# Fitting a helical minibinder to a Cryptosporidium CS domain-containing protein

The problem at this site is to cover two kinds of surface at once: a greasy stretch of helices and loop, and a neighbouring sheet edge with exposed backbone, tyrosines and acidic side chains. The target is a CS domain-containing protein from Cryptosporidium, possibly just one domain of it, and the binder is a three-helix, 76-residue miniprotein. Every structure and binding outcome here is computed, and none is measured.

Target: MIYENSGDECEDYKWNQTDNELTCEVRIVHIYKKYMELRDNNFNLEKTSLNDIKRLLRVEMKTNYIKICIDKECIFLKDLYLEINVEYSTWYIDESSELSKEKNGEMKSFNLALVMEKKRPSIWNKCFKSDKPIDLSKITSKKRFNEFDEKSKMDIMRTIYKRENNNNNNNIDNIHNILKEAWNKENSPFKGVEYDPELVKKMLS

Starting binder: SKKVEKQAKGVKEALEAFQESELMDSKKGRQLFKVSHSLFLMLYRKYKGNPAKLEEKLRKMKDFVEDVVELNKKSQ

The predicted pose of the binder on its target:
């Protein structure tokens, strides 16, 4: 089930949810800059590379809190509103929209994506206990592709197909090739199920 | 079940190894990681009502994650 108005945003992060999942995009470079500027008058963010941040990054995800450190400095520590299932939760460095700055200078930025499996399926009115609650009465379900009539599905698929053919992105084709090969191995957990590139596309969006 | 928990931990450990690898330095690697984790969640959600089947799927999911890592390395 995909919902509208099921999350919120503040200066440092934005979050959204489904019945089973809580996602939070943390602006870790922004937070790190604010933290270090208060502690070190000589701090220079422009000398920081993505690879340096990755090497220094420590993310702790526990049942009831998230802690993020860069270079041993704890820059983010927040109690979760409810509990998550740590075994099925993860994080990763998320692609930034800062690519548009290439013409005027080279400031690299990125976010930290937290993907959290809720311990109990429910709708949370907060991501973290410190959040202002969202208004649960404003949450509305969004129609899924499979809820459209057959003609509308064909028109949508035709549009998607044209966009994909006009986008010669070898990375996307390589991703599908790798996943399809692993999917089709004899000992695959997906044996008997045809590889679905649309499912993968949704997981990437 | 104790057997399901063991297999889920195995998948988690394989994903953590992927996450700590140099493959995550590229957009391709990060996208493969994201999909691999999403597929792990999909299997869990689909089969959590059937522990014996879930255990089997999770054991194979660990191999899947490792195969994705290996195939990604070969494509470099």
């Amino acid at each position: 089930m995909i919902y509208e108005n099921s999350g919120d945003e503040c200066e440092d992060y934005k979050w959204n949810q489904t019945d089973n999942e809580l996602t939070c995009e943390v602006r870790i470079v922004h937070i790190y800059k604010k933290y270090m500027e208060l502690r070190d008058n000589n701090f220079n963010l422009e000398k920081t590379s993505l690879n340096d941040i990755k090497r220094l990054l420590r993310v702790e995800m526990k049942t009831n809190y998230i802690k993020i450190c860069i270079d041993k400095e704890c820059i983010f520590l927040k109690d979760l509103y409810l509990e998550i299932n740590v075994e099925y939760s993860t994080w990763y460095i998320d692609e930034s929209s800062e690519l548009s700055k290439e013409k005027n200078g080279e400031m690299k930025s990125f976010n930290l994506a937290l993907v959290m499996e809720k311990k109990r399926p429910s709708i949370w009115n907060k991501c973290f206990k410190s959040d202002k609650p969202i208004d649960l009465s404003k949450i509305t379900s969004k129609k899924r592709f499979n809820e459209f009539d057959e003609k509308s599905k064909m028109d949508i698929m035709r549009t998607i197909y044209k966009r994909e053919n006009n986008n010669n992105n070898n990375n996307i084709d390589n991703i599908h090739n790798i996943l399809k090969e692993a999917w089709n191995k004899e000992n695959s957990p997906f044996k008997g199920v045809e590889y679905d590139p649309e499912l993968v596309k949704k997981m990437l969006s | 079940s104790k057997k399901v928990e063991k297999q889920a931990k195995g998948v988690k450990e394989a994903l953590e190894a992927f996450q700590e690898s140099e493959l995550m330095d590229s957009k391709k690697g990060r996208q493969l990681f994201k999909v691999s984790h999403s597929l792990f969640l999909m299997l869990y959600r689909k089969y959590k009502g059937n522990p014996a089947k879930l255990e089997e799927k999770l054991r194979k999911m660990k191999d899947f994650v490792e195969d994705v890592v290996e195939l990604n390395k070969k494509s470099q």

Each round mutates the running best and is compared with it. Mutated residues are always the binder's, and the partners they touch are the target's.

## The middle of helix 2 and its neighbours

Round 1 combines Leu39 to Val, Phe40 to Arg and Asp67 to Ser. Leu39 nestles among target Trp183, Phe190 and Met203, Phe40 meets Tyr88, and Asp67 touches Lys185. The variant ranks far worse, with no reliable placement on the target. Shortening a central hydrophobic residue could be responsible, but so could the other mutations.

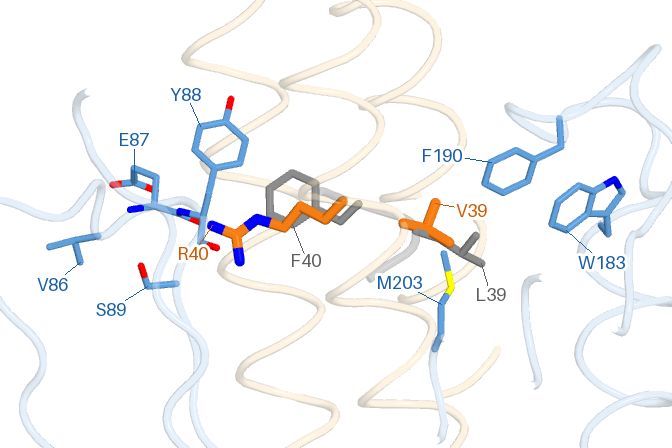
Leu39 to Val and Phe40 to Arg, overlaid on the earlier pose, with old side chains gray, new ones orange, and target residues including Tyr88, Trp183 and Phe190 blue. Only one of the repeated predictions is pictured each time, with dashes for its possible hydrogen bonds; only those that persist from model to model count as bonds in the text.

Round 2 tries Lys12 to Phe, Leu41 to Trp and Met42 to Ile. Lys12 hydrogen-bonds to the backbone of target Val86 and Ser89, Leu41 touches Tyr88 and Glu117, and Met42 reaches Phe190 and Leu199. This ranks worse. The binder moves, leaving Phe12 without a stable partner, Trp41 grazing target Trp91 and Ile42 against Met203. Tryptophan may be too bulky for leucine's place.

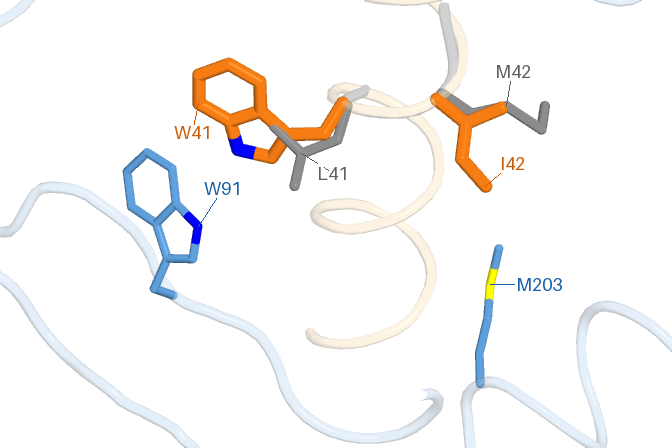
Leu41 to Trp and Met42 to Ile near target Trp91 and Met203, with the old binder overlaid on the new pose.

Round 3 takes Met42 to Ile alone, again replacing the side chain against target Phe190 and Leu199. The ranking is essentially unchanged, and the starting design stays. Ile42 touches Leu199 and Met203, apparently a fair hydrophobic trade, which points to the other mutations in round 2.

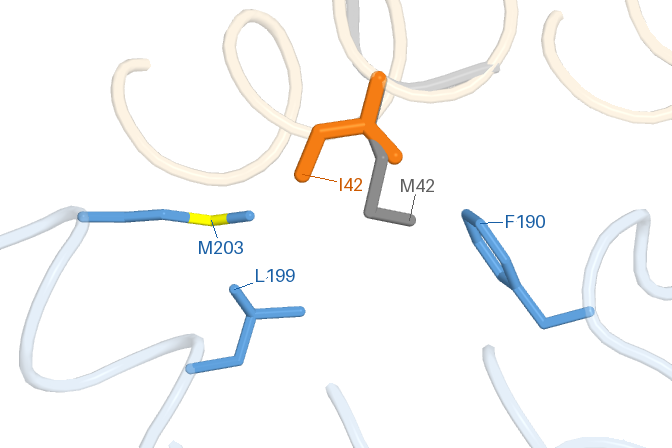
Met42 to Ile beside target Phe190, Leu199 and Met203.

## Helix 3 and the sheet edge

Round 4 brings Arg30 to His, Asp63 to Glu and Phe64 to Leu. Arg30 lies against target Ile93, Asp63 hydrogen-bonds to Asn187, and Phe64 spans Ala182, Trp183, Pro189 and Phe190. The result ranks worse. His30 adds a backbone hydrogen bond to Ile93 and Glu63 keeps Asn187, but Leu64 no longer reaches Trp183. That lost aromatic contact is a plausible cause, though not isolated.

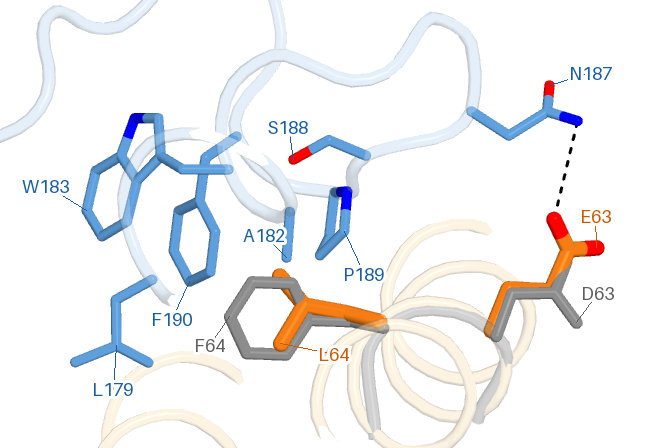
Phe64 to Leu and Asp63 to Glu near target Trp183, Asn187, Pro189 and Phe190.

In round 5 the mutations are Lys12 to Ile, Lys34 to Val and Tyr44 to Asn. Lys12 bonds to the target's Val86 and Ser89 backbone, Lys34 to that of Leu204 and Ser205, and Tyr44 touches Tyr88 and Glu117. It ranks about level and is not kept. The binder repositions, Ile12 and Asn44 disengage, and Val34 meets target Tyr161 and Leu204. The contacts don't explain why these losses cost so little.

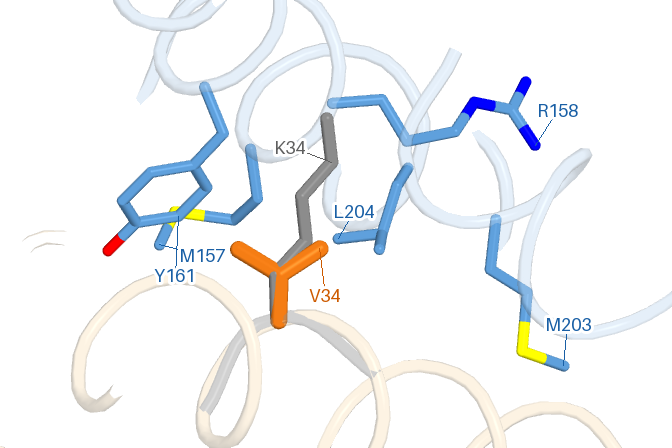
Lys34 to Val near target Tyr161 and Leu204, with the old binder overlaid on the new pose.

## Around the target's Tyr88

Round 6 makes Glu5 to Lys, Phe40 to Met and Tyr44 to His. Glu5 has no regular partner, both aromatics touch target Tyr88, and Tyr44 also meets Glu117. The design ranks better and becomes the running best. Met40 and His44 preserve those contacts, while Lys5 and binder Ala8 now touch target Glu87. Lysine probably suits that acidic neighbour better than glutamate does, but the credit belongs to the set.

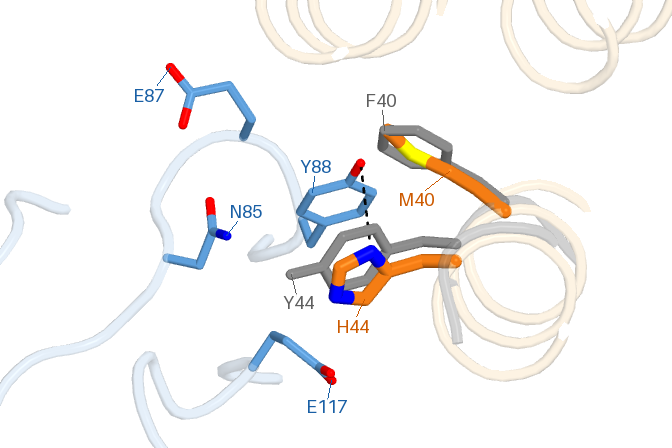
Tyr44 to His and Phe40 to Met around target Glu87, Tyr88 and Glu117.

Round 7 tests Leu41 to Arg, His44 to Leu and Leu71 to Glu. The first two positions touch target Tyr88 and Glu117, while Leu71 rests against Glu181 and Ala182. It ranks much worse. In a displaced pose, Arg41 forms a salt bridge with Glu21 but leaves Tyr88, Leu44 keeps only Tyr88, and Glu71 ends up at Tyr161. Putting an acid beside target Glu181 may contribute to the move.

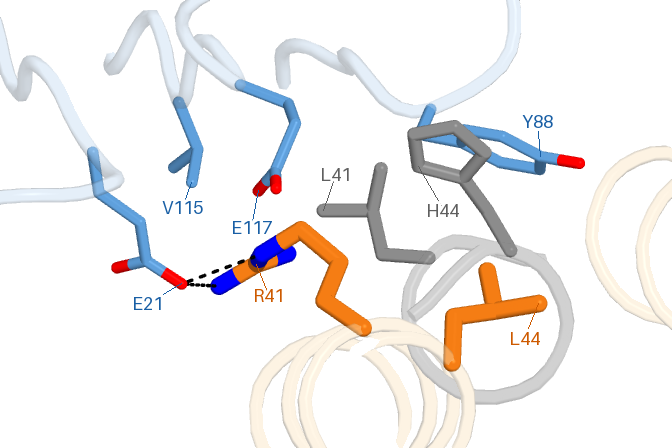
Leu41 to Arg and His44 to Leu near target Glu21, Tyr88 and Glu117.

## Along the target's helices

Round 8 is Asp67 to Glu, at a residue touching target Lys185. The ranking hardly moves, so Asp67 stays. The longer side chain reaches Ala182 and forms a salt bridge with Lys185, but such pairs at an interface's rim often add little because they compete with water.

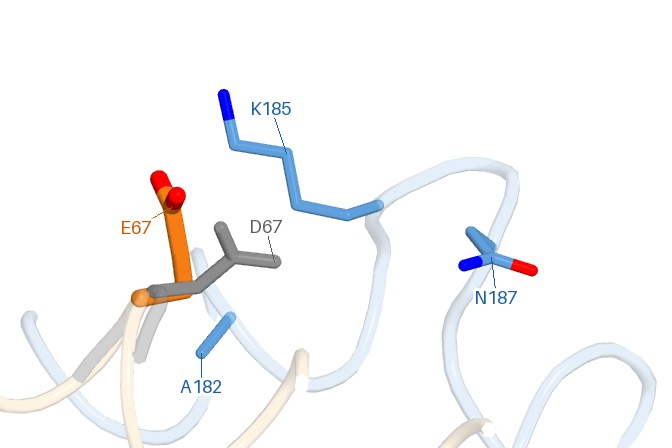
Asp67 to Glu beside target Ala182, Lys185 and Asn187.

Round 9 joins Gln19 to Phe, His37 to Gln and Leu39 to Asp. Gln19 and His37 hydrogen-bond to the backbone of target Trp91 and Tyr88 respectively, and Leu39 sits among Trp183, Phe190 and Met203. The variant ranks far worse, and no dependable complex is predicted. Burying a carboxylate in that greasy patch is an obvious suspect, although both backbone bonds are also at risk.

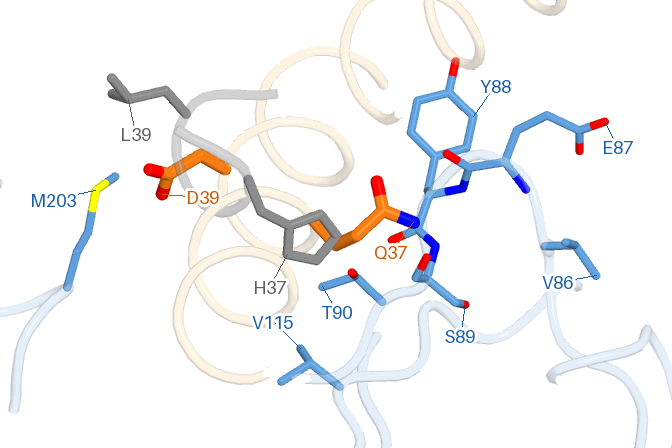
Leu39 to Asp and His37 to Gln, overlaid on the earlier pose, near target Tyr88, Thr90, Val115 and Met203.

Round 10 changes Leu32 to Phe, where leucine fits against target Ile175, Ile178 and Leu179. This mutation ranks worse. The binder settles elsewhere and Phe32 holds no consistent contact, suggesting that a rigid ring fits this aliphatic surface poorly.

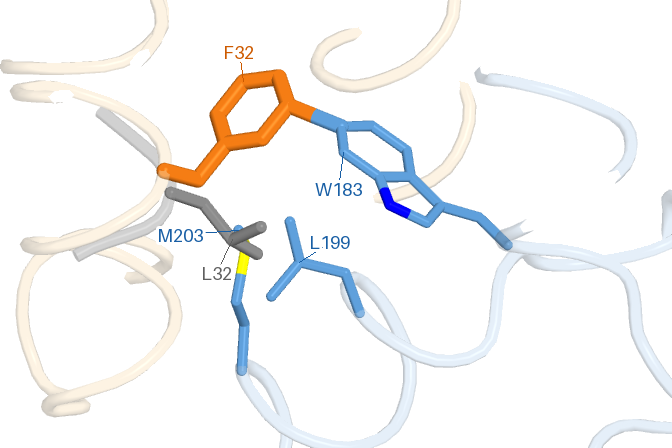
Leu32 to Phe with target Trp183, Leu199 and Met203, the old binder overlaid on the new pose.

## The strand from Thr90 to Glu95

Round 11 is His37 to Leu. The histidine hydrogen-bonds to the backbone of target Tyr88 and touches Thr90 and Val115. On its own, the swap ranks far worse. Leu37 meets Thr90 and Tyr92 but cannot make that bond, and binder Ala8 and Lys12 lose contact with target Glu87. Histidine likely both satisfies the target's backbone and helps hold helix 1 in place.

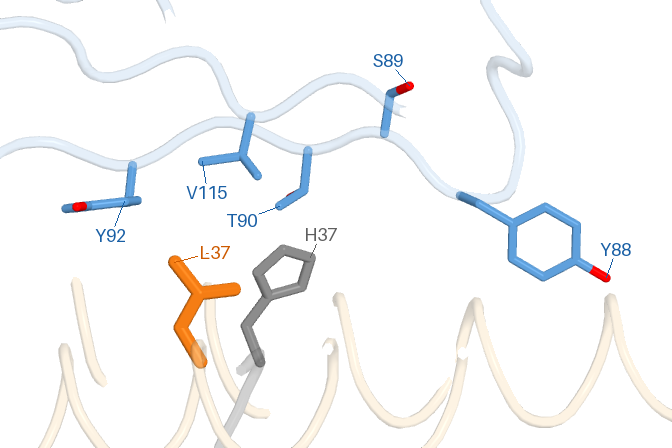
His37 to Leu near target Tyr88, Thr90, Tyr92 and Val115.

Round 12 shortens Gln19 to Asn, at a residue that touches target Trp91 and bonds to its backbone. This ranks better, giving a new running best. Asn19 keeps the bond and lies against Tyr92. Binder Met24 also reaches Tyr92, Asp25 regains a salt bridge with target Lys54, and binder Arg30 meets target Asp94. The shorter amide may draw this region closer, even though binder Lys34 loses Tyr92.

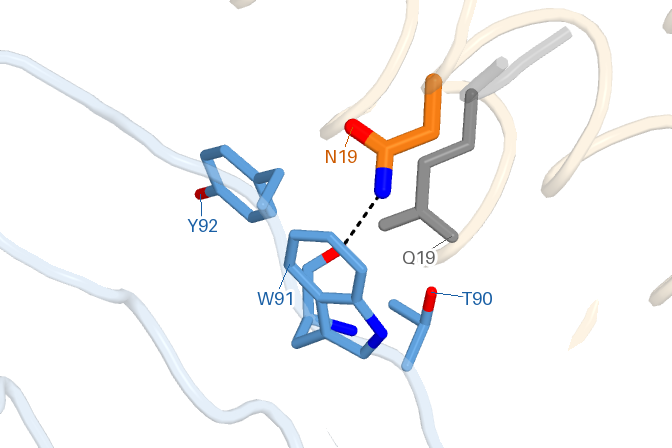
Gln19 to Asn beside target Thr90, Trp91 and Tyr92.

Round 13 applies Arg30 to Asp, Leu41 to Ala and His44 to Asn. Arg30 now forms salt bridges with target Asp94 and Glu95, while Leu41 and His44 flank Tyr88 and Glu117. The combination ranks much worse. Asp30 only brushes Glu95, Ala41 loses its partners, and Asn44 touches only Tyr88. Charge repulsion and lost packing probably both matter, whereas Asn44 was tolerated in round 5's different pose.

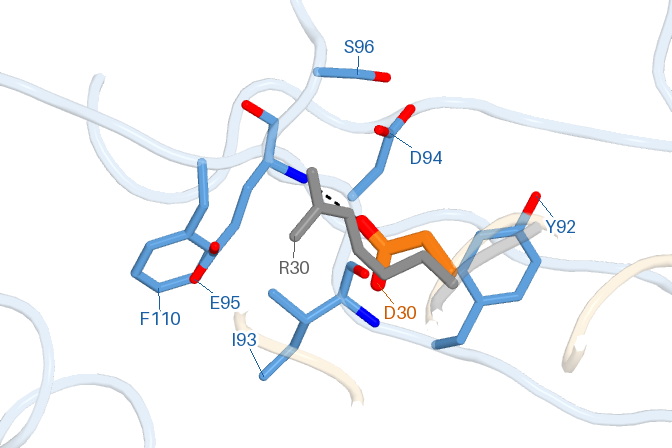
Arg30 to Asp near target Ile93, Asp94 and Glu95.

## The hydrophobic face and its borders

Round 14 groups Leu32 to Met, Met42 to Phe and Leu71 to Val. Leu32 touches target Ile175, Ile178 and Leu179, Met42 covers Phe190, Leu199 and Met203, and Leu71 reaches Ile178, Glu181 and Ala182. The variant ranks worse. Met32 keeps leucine's partners, but Phe42 retains only Leu199 and Val71 only Ile178, so thinner packing at those positions is the likelier cause.

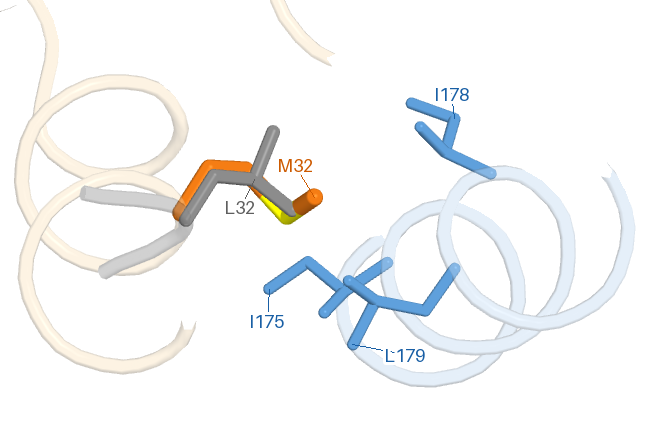
Leu32 to Met against target Ile175, Ile178 and Leu179.

Round 15 consists of Ala8 to Arg, Arg30 to Leu and Met42 to Phe. Ala8 touches target Glu87 and Tyr88, Arg30 pairs with Asp94 and Glu95, and Met42 lies against Phe190, Leu199 and Met203. This set ranks far worse. Arg8 keeps alanine's partners, Leu30 gives up the salt bridges for contact with Tyr92, and Phe42 again misses Phe190. The lost charge pairing may be costly, but no mutation is isolated.

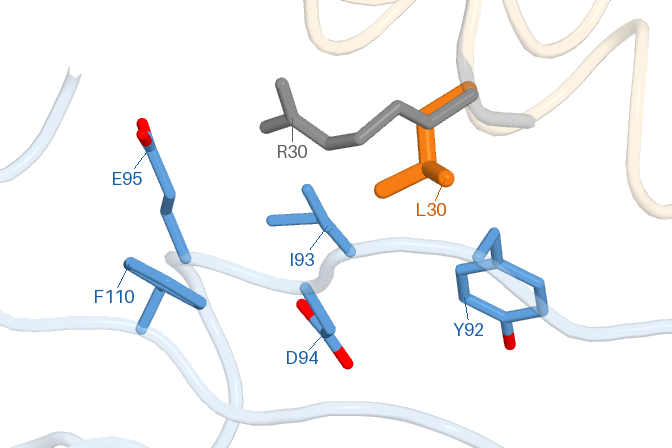
Arg30 to Leu near target Tyr92, Asp94 and Glu95.

## What the target wants from a binder

The overall best is the round 12 design, carrying Glu5 to Lys, Gln19 to Asn, Phe40 to Met and Tyr44 to His. It ranks far better than the start, with a confidently predicted interface.

Final binder: SKKVKKQAKGVKEALEAFNESELMDSKKGRQLFKVSHSLMLMLHRKYKGNPAKLEEKLRKMKDFVEDVVELNKKSQ

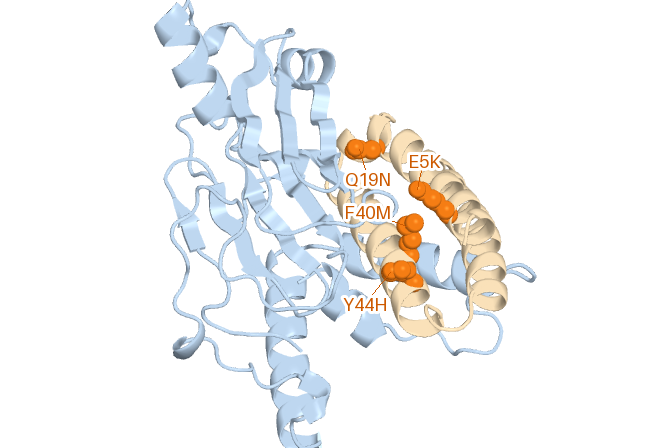
The final complex, target pale blue and binder pale orange, with side chains that differ from the start shown as orange spheres.

Against the target's helices and Phe190 loop, the predictions favor well-fitted hydrophobic side chains: binder Leu32, Val35, Leu39, Met42, Phe64 and Leu71, with isoleucine tolerated at 42. Along the sheet edge, they favor polar groups that bond to the target's backbone, particularly binder His37 and Asn19. With less direct support, they favor Met40, Leu41 and His44 around target Tyr88, and binder Lys5 and Arg30 facing the target's acids.

The clearest things to avoid are phenylalanine at 32 and leucine at 37, each tested alone. Combined mutations also caution against shrinking or charging Leu39, replacing Leu41 or Arg30, and putting phenylalanine at 42. An extra salt bridge at the rim, as at 67, need not improve predicted binding.